# Side-chain replacements in a nanobody against a bacterial methyltransferase

The target was a bacterial type 11 methyltransferase.

Target sequence: MTQNNWRYFFDEYAEKYDNEIFTKNTKAEIDFIEQELNIPAGSFILDVGCGTGRHSIELAKRGYSVTGIDISERMLSIARKKCEKESVSVDFIQANAVDFKVNKLYDACICLCEGAFGLLSEGEDPFDRDIMILKNINKTLKTGSKFIFTALNGLRMIRLFNDEDVSKGKFDQLAIVESSPMSDYLENAPDNIFLREKGFIASELVYMLKIAGFLVENIWGGTAGSWNRKPLRMDEIELMLVSKKERKC

Starting nanobody, numbered sequentially along the chain: QVQLQESGGGLVQPGGSLRLSCAASGSIRRSDFMGWYRQAPGKQREQVATIFVGGDTNYADSVKGRFTISRDNAKNTVYLQMNSLKPEDTAVYYCNAARYRRFGPSYNSWGQGTQVTVSS

Structure prediction before any mutation:
């Protein structure tokens, strides 16, 4: 049986996730997202890779109808407990982004803090995998609806890694993929299991979005907690794409 | 791991200014963020200011408008300019550098700390 190393990692890391520094600015982040989406209260929003639900829950508190999707049941268990504590309702679905199904059309989709893109299992091709995710998201959206997501900035990876890292298997210079032992993050993780992360060049994402029926409206830099509307700088950790569904794929 | 050494602390009167420096043993661009934390006696260490490798900054509410974090990549140094100092800013200030993404740092480096005391 093929294991999904990212699902395993997220299940094991779930209890620590909300302690991360990048999770501390959710209200400001949703202020930013709400401004970019510019859709009425009550609108349907899909949150792909919702994790412990911090964005989904804040959107629900603001009156949106939110569905959250995550591959990790442990993440979703925490998200559901938060919903009970906050007295809000979010429809959480455990699913892999590459093959999820929903039974309604949405007015917007978000996939923030690298919630799905570039999180590679063993043997996965980043383009085939992530184009499939984009096509699945396209099917859930009304035409003209916005899709906002973040991904790791491949320019940062290229500037960070060198040929020694390549020779040690830490960086795939052809695919722009970092490989890290899971044991770097989880004390008792097996030493032979790796987390693979694709860093994207903005032009790769623009082309992939075009294939999947999206029009790119903006490409910005910034990091969670400090999102801005400035051009992507070379050493930024991540990038943000603002797009809209242009056609059925 | 990068080694960090703080300097510039001291005794200052309320309303005064200090500039803290954090010299790194290697390139600060290899860290995803650098920042300043502080710890007053009997309190937990708290974030003061963070600068990300891309240049964006983040500040604790208690210091916004008074403190400015900056960096000099050529000197591998991060600075904290502290203006309009108050007695409640009294603490040991620690420099921090980390490499991490959305899952926390894969490593953290901390300096030894520098004392800042604000009193008449």
């Amino acid at each position: 049986m093929t294991q999904n190393n990212w699902r395993y990692f997220f299940d094991e890391y779930a209890e620590k996730y909300d302690n991360e520094i990048f999770t501390k600015n959710t209200k400001a982040e949703i202020d930013f997202i709400e401004q970019e989406l510019n859709i009425p209260a009550g609108s349907f929003i899909l949150d792909v890779g919702c994790g412990t639900g911090r964005h989904s829950i804040e959107l629900a508190k603001r009156g949106y109808s939110v569905t959250g999707i995550d591959i990790s049941e442990r993440m979703l268990s925490i998200a559901r407990k938060k919903c009970e504590k906050e007295s809000v309702s979010v429809d959480f679905i455990q699913a892999n982004a590459v093959d999820f199904k929903v039974n309604k059309l949405y007015d917007a989709c978000i996939c923030l803090c690298e919630g799905a893109f570039g999180l590679l299992s063993e043997g996965e091709d980043p383009f085939d995998r992530d184009i499939m995710i984009l096509k699945n998201i396209n099917k859930t959206l009304k035409t003209g609806s916005k899709f906002i997501f973040t991904a790791l900035n491949g320019l940062r990876m290229i500037r960070l890694f060198n040929d020694e890292d390549v020779s040690k298997g830490k960086f795939d210079q052809l695919a722009i993929v970092e490989s890290s032992p899971m044991s770097d993050y989880l004390e008792n993780a097996p030493d032979n299991i790796f987390l693979r992360e694709k860093g994207f060049i903005a032009s790769e994402l623009v082309y992939m979005l075009k294939i999947a029926g999206f029009l790119v409206e903006n490409i910005w830099g910034g990091t969670a907690g400090s999102w801005n509307r400035k051009p992507l700088r070379m050493d930024e950790i991540e990038l943000m794409l603002v797009s809209k569904k242009e056609r059925k794929c | 791991q990068v080694q960090l050494q703080e300097s510039g602390g001291g005794l200052v009167q309320p309303g005064g200014s200090l500039r803290l420096s954090c010299a790194a043993s290697g390139s600060i661009r290899r860290s995803d963020f650098m920042g300043w934390y502080r710890q007053a006696p009997g309190k937990q260490r708290e974030q003061v200011a963070t600068i990300f490798v891309g240049g964006d900054t983040n500040y604790a509410d208690s210091v916004k408008g008074r403190f400015t974090i900056s960096r000099d990549n050529a000197k591998n140094t991060v600075y904290l300019q502290m203006n309009s100092l108050k007695p409640e800013d009294t603490a040991v200030y620690y420099c921090n550098a980390a490499r991490y993404r959305r899952f926390g740092p894969s490593y953290n480096s901390w300096g030894q700390g520098t004392q800042v005391t604000v009193s008449s």

All structures and binding outcomes here were computed, and none was checked by experiment.

1. The first mutant changed G to V at position 54, in the nanobody's CDR2, and computed binding went up. Glycine had offered only a backbone hydrogen bond to target R233. Valine kept that bond and added a side chain that rested against target R233, D235 and E236. The extra buried surface may have helped, and this mutant became the current lead.

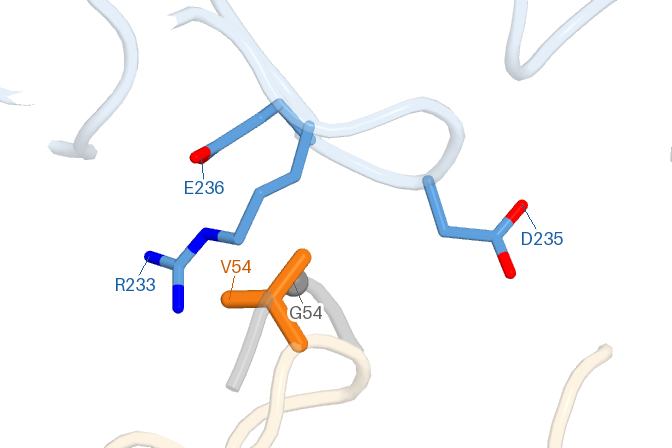
G to V at position 54 beside target R233, D235 and E236, with the old side chain gray, the new one orange and target residues blue. Here and below, any dashes link polar atoms that lie close in one sampled model; some don't hold up in repeat predictions, and the text doesn't count them.

2. Three replacements came together: D to H at position 32, D to N at position 56 and G to D at position 104. Computed binding went down sharply. D32, in CDR1, had formed a salt bridge with target R156, D56 another with target R233, and the G104 backbone, in CDR3, had bonded to target Y13. The mutant gave no reliable bound structure, so the damage could not be traced to any one replacement.

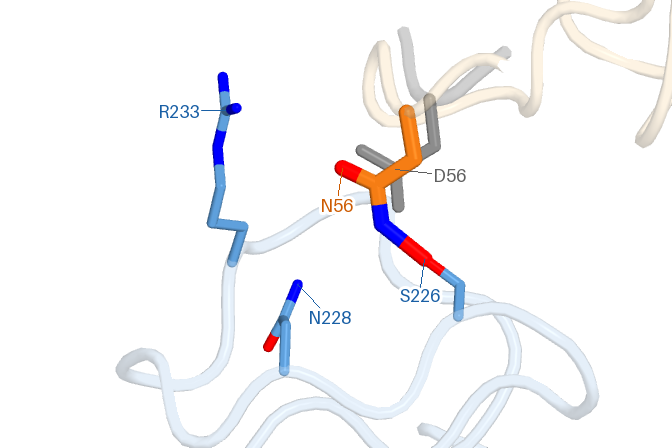
D to N at position 56, with target S226, N228 and R233.

3. With D to N at position 56 alone, computed binding went down. Asparagine resembles aspartate in shape but lacks its charge, and the salt bridge to target R233 gave way to a hydrogen bond with target S226. In this setting, that seemed a poor trade.

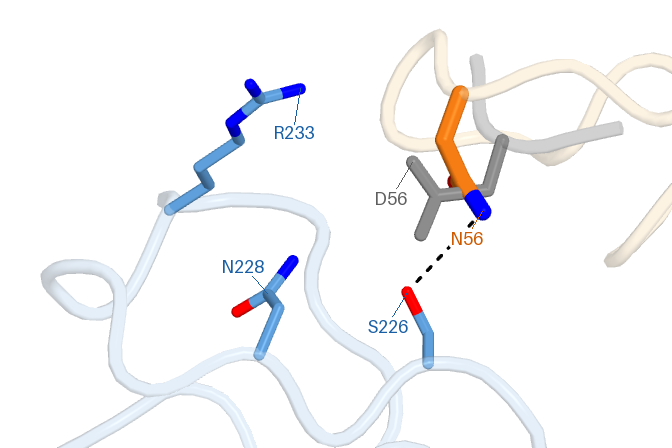
D to N at position 56 near target S226, N228 and R233.

4. The next mutant combined S to W at position 31, V to K at position 54 and R to I at position 102. Computed binding went down by a wide margin. S31 had only grazed target R156, V54 had lain against target R233, and R102 had hydrogen-bonded to target Y17 and touched C113. Added bulk or a lysine beside an arginine could have hurt, but no trustworthy complex emerged to show the cause.

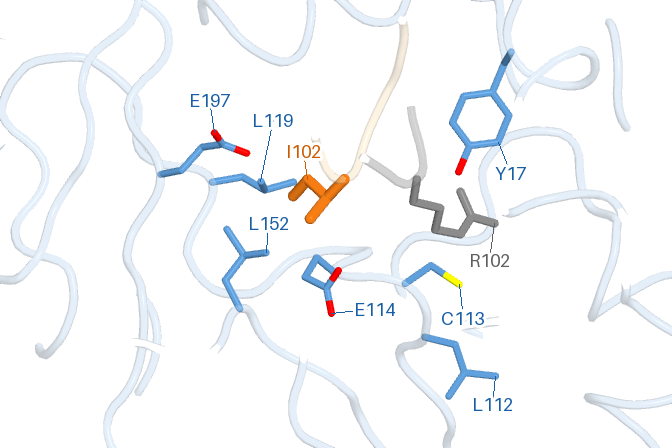
R to I at position 102, with target residues including Y17, C113, E114 and E197.

5. Combining D to N at position 56, N to L at position 58 and G to A at position 104 sent computed binding up. N56 gave up the salt bridge to target R233 and bonded to the backbone of target A224 and G225. Position 58 had made no lasting contact, whereas leucine reached target I21 and K24, and binder F52 also settled against I21. A104 lost the backbone bond to target Y13 and merely brushed Y185. Better hydrophobic cover of I21 was a plausible benefit, though the effects could not be separated. All three replacements entered the current lead.

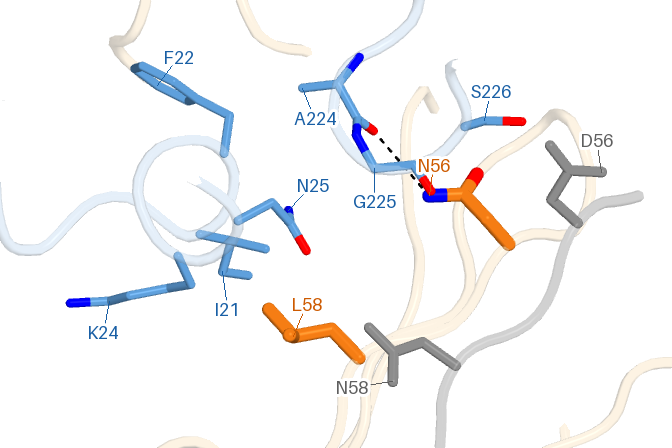
D to N at position 56 and N to L at position 58, with target I21, K24, A224, G225 and S226.

6. Computed binding went down with T to S at position 50, in CDR2. Threonine had pressed against target I21, while serine, one methyl group smaller, hardly reached it. New contacts from binder R101 to target E178 and L195 did not compensate, suggesting that close nonpolar contact with I21 mattered.

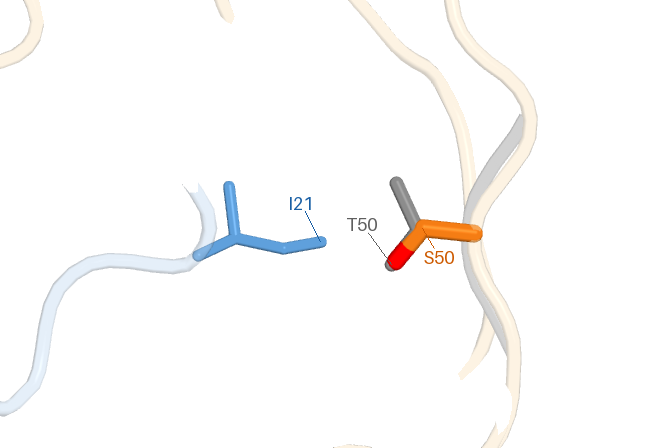
T to S at position 50 next to target I21.

7. This mutant carried R to Y at position 30, F to Y at position 52 and R to P at position 101, and computed binding went down. Y30 still touched target L160 but lost the hydrogen bond to its backbone, and the ring at position 52 left target I21 for T223. P101 kept contact with target Y185 but could not replace arginine's salt bridges to target E178 and E197. Leaving those acids without their partner was a likely cost, though it was not tested alone.

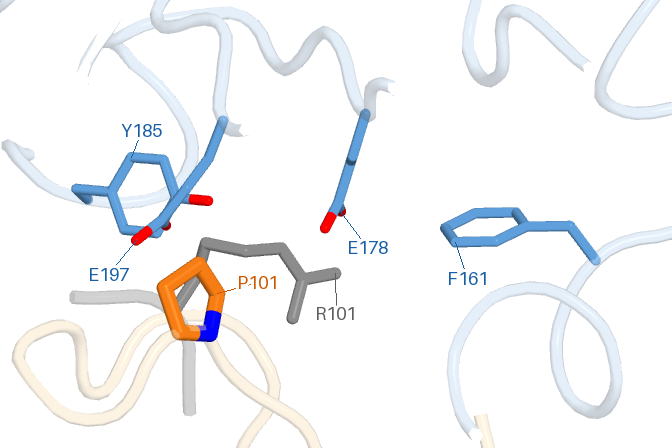
R to P at position 101, with target F161, E178, Y185 and E197.

8. Replacing D with G at position 32, L with H at position 58 and R with N at position 102 brought computed binding down. G32 lost the salt bridge to target R156, and H58 lost leucine's contact with target I21. R102 had engaged target E114 and E197, whereas N102 bonded through its backbone to target E20. With several contacts lost at once, the blame could not be assigned.

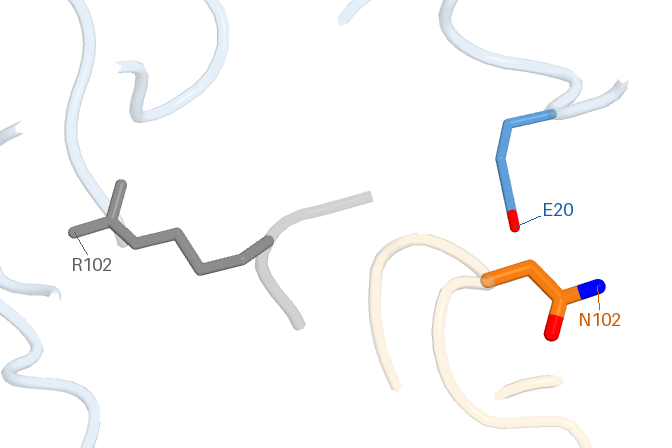
R to N at position 102 near target E20, with the old binder overlaid on the new pose.

9. Reverting V to G at position 54 left computed binding about the same. The backbone bond to target R233 survived, while valine's contacts with target T223, R233 and E236 disappeared. The nanobody shifted, bringing its F52 to target T223 and its V53 to target D235, which perhaps offset the loss. Valine's earlier advantage thus appeared to depend on its surroundings. The current lead kept V54.

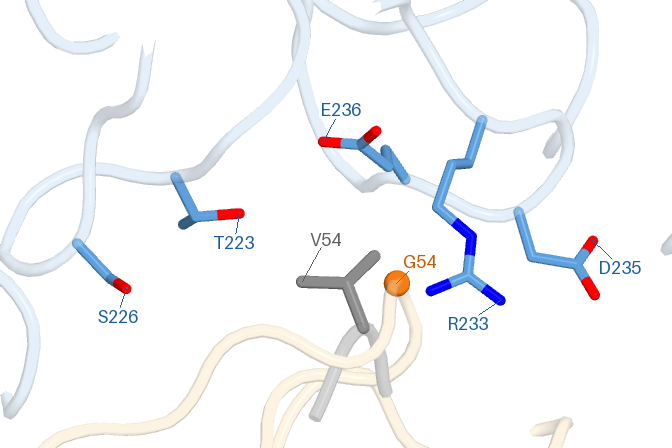
V to G at position 54, with target T223, R233, D235 and E236.

10. Another reversion, N to D at position 56, also made little difference to computed binding. The pose moved, and aspartate traded the bonds to the backbone of target A224 and G225 for a hydrogen bond to target S226 and the salt bridge to R233. Either residue served here, which suggested that mutant 5 owed its gain to position 58, position 104 or both. N56 stayed.

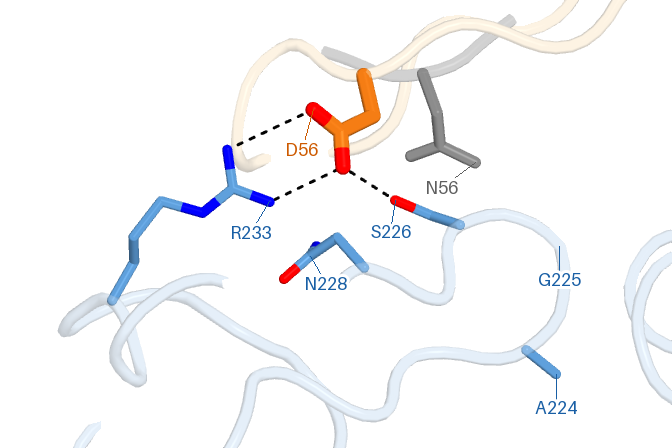
N to D at position 56, with target A224, G225, S226 and R233.

11. After R to G at position 102, in CDR3, computed binding went up. Arginine had bonded to the backbone of target E114 and formed a salt bridge with target E197, while glycine made only glancing contacts. The neighbors gained, however: binder R101 bonded to the backbone of target E178, and binder F103 reached target L195 and E197. A small, flexible residue may have let the loop seat better, outweighing the lost salt bridge. This mutant became the current lead.

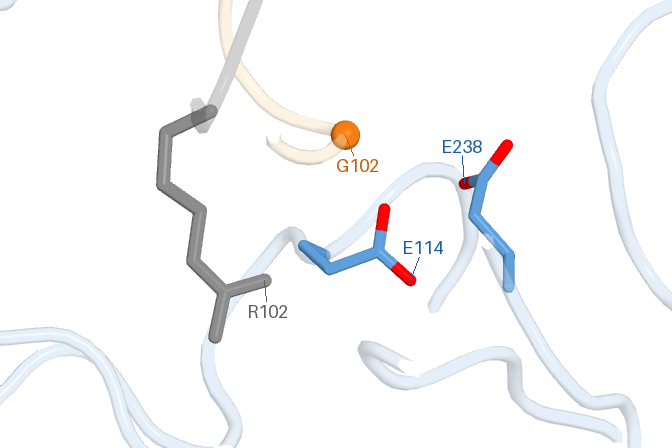
R to G at position 102 near target E114 and E238, with the old binder overlaid on the new pose.

12. Together, V to W at position 53, P to V at position 105 and S to A at position 106 took computed binding down. W53 stayed against target R156 but exchanged I237 for D235. V105 retained proline's contacts with target E20 and F22 and added a backbone bond to Y13. A106, lacking a hydroxyl, lost the hydrogen bond to the backbone of target D184. That loss or the removal of proline's rigidity may have contributed, but neither was isolated.

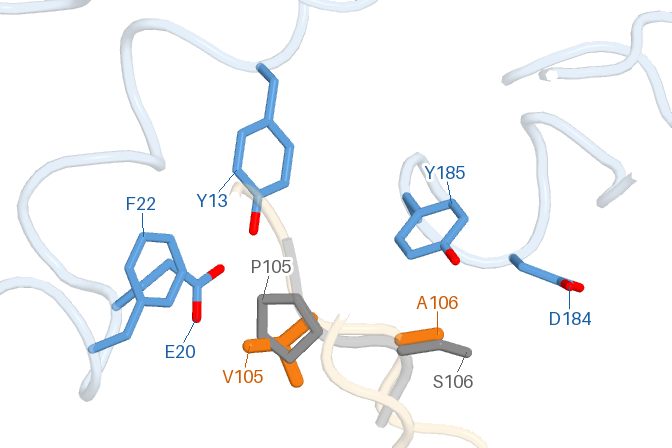
P to V at position 105 and S to A at position 106, with target Y13, E20, F22, D184 and Y185.

13. Computed binding also went down for S to K at position 106. Lysine lay against target D184 and Y185, but it formed no salt bridge and lost serine's bond to the D184 backbone. Binder R101 also lost hydrogen bonds to target E178, S180 and Y185. As with alanine, the result was consistent with this site preferring a short hydrogen-bonding side chain.

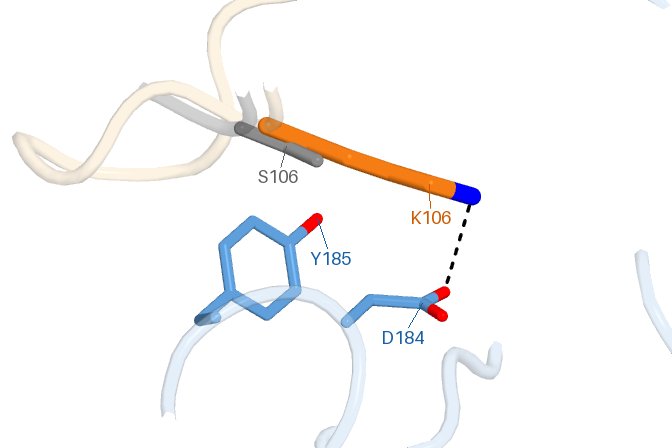
S to K at position 106 beside target D184 and Y185.

14. Lengthening D to E at position 32 left computed binding essentially level. Glutamate preserved both the salt bridge to target R156 and the contact with target I237, although binder R99 lost its salt bridge to target E178. The site seemed to tolerate either length of acid, and D32 was retained.

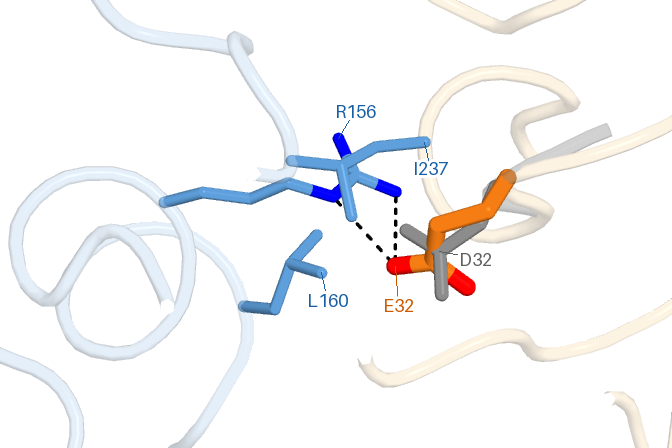
D to E at position 32, with target R156, L160 and I237.

15. With F to E at position 52, computed binding went down. The phenyl ring had covered target I21, whereas glutamate lay against target I237 and found no charged partner. Binder F33 also left I21. Uncovering that isoleucine and placing a charge against a nonpolar residue probably both carried a cost.

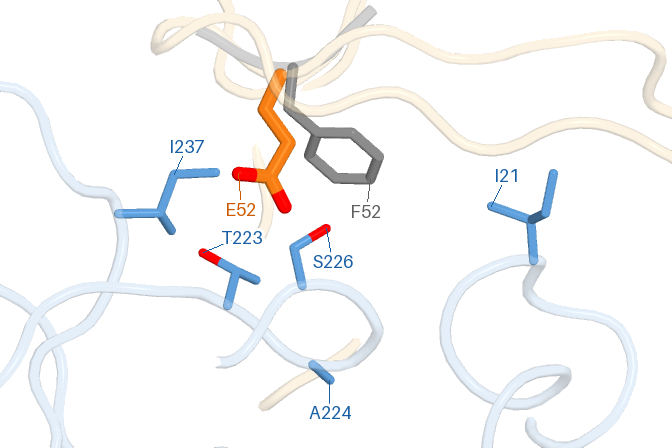
F to E at position 52, with target I21, T223, S226 and I237.

16. Exchanging F for M at position 103 moved computed binding down. Phenylalanine had nestled among target W6, F9, F10, Y185, L195 and E197. Methionine lay instead by target F22, C113 and E114, with a backbone bond to E114. Although also hydrophobic, its flexible chain apparently could not stand in for a flat ring in that largely aromatic pocket.

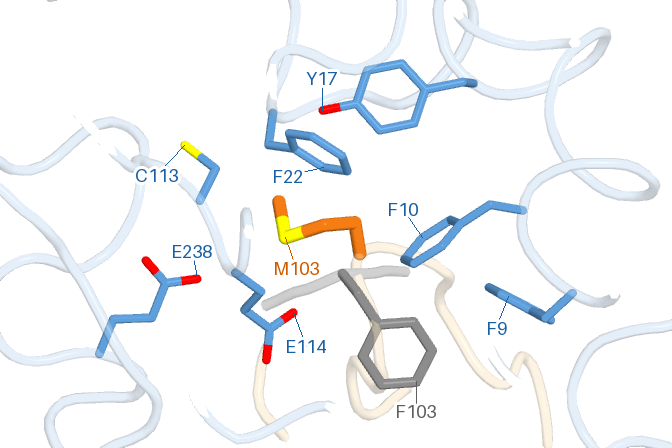
F to M at position 103, with target F9, F10, F22, C113 and E114.

17. For L to F at position 58, computed binding held roughly steady. Phenylalanine kept the contact with target I21 and extended to target G225, but binder F33, T50 and F52 all came away from I21. The larger ring seemed to redistribute contact without a net benefit, so L58 remained.

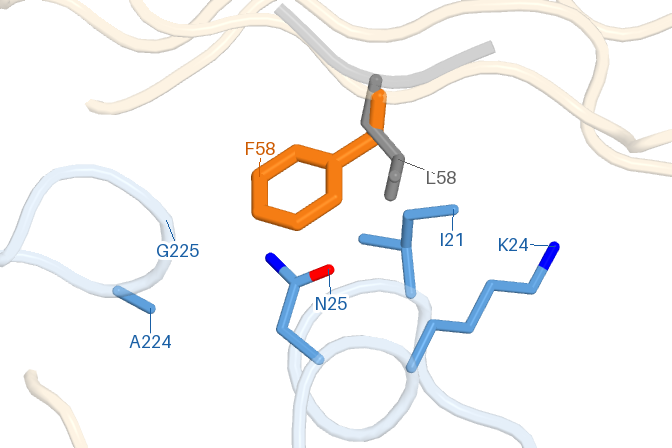
L to F at position 58, with target I21, K24 and G225.

The best design overall was mutant 11, whose computed binding was far above that of the starting nanobody and whose interface was predicted with confidence. It carried G to V at position 54, D to N at position 56, N to L at position 58, R to G at position 102 and G to A at position 104.

Final sequence: QVQLQESGGGLVQPGGSLRLSCAASGSIRRSDFMGWYRQAPGKQREQVATIFVVGNTLYADSVKGRFTISRDNAKNTVYLQMNSLKPEDTAVYYCNAARYRGFAPSYNSWGQGTQVTVSS

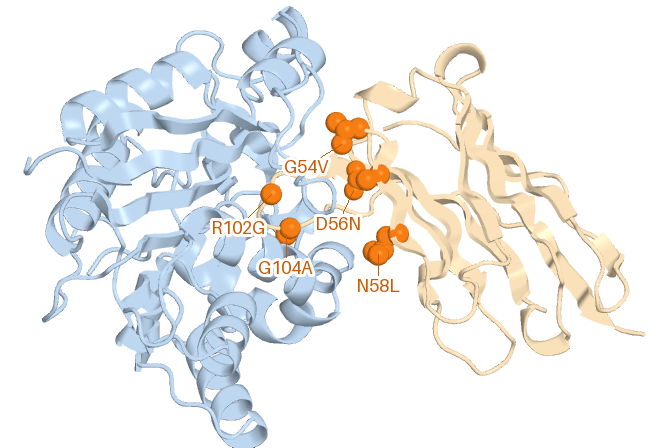
The whole final complex, with the target pale blue, the binder pale orange and side chains that differ from the start as orange spheres.

In CDR3, the predictions favored an aromatic ring at position 103 for the pocket formed by target W6, F9, F10 and Y185, glycine beside it at position 102, and serine at position 106 to bond with the target's D184 backbone. Arginine at position 101 complemented target E178 and E197, although it was never replaced alone.

In CDR2, they favored nonpolar cover for target I21: threonine at position 50, phenylalanine at position 52, and leucine or phenylalanine at position 58. Once the neighboring replacements were in place, position 54 accepted valine or glycine, and position 56 asparagine or aspartate. In CDR1, either acid at position 32 paired with target R156.

The predictions argued against trimming position 50, putting an acid at position 52, removing the ring at position 103 or placing lysine at position 106. They favored charge only selectively: giving up the salt bridge at position 102 went with a better modelled fit of the surrounding loop.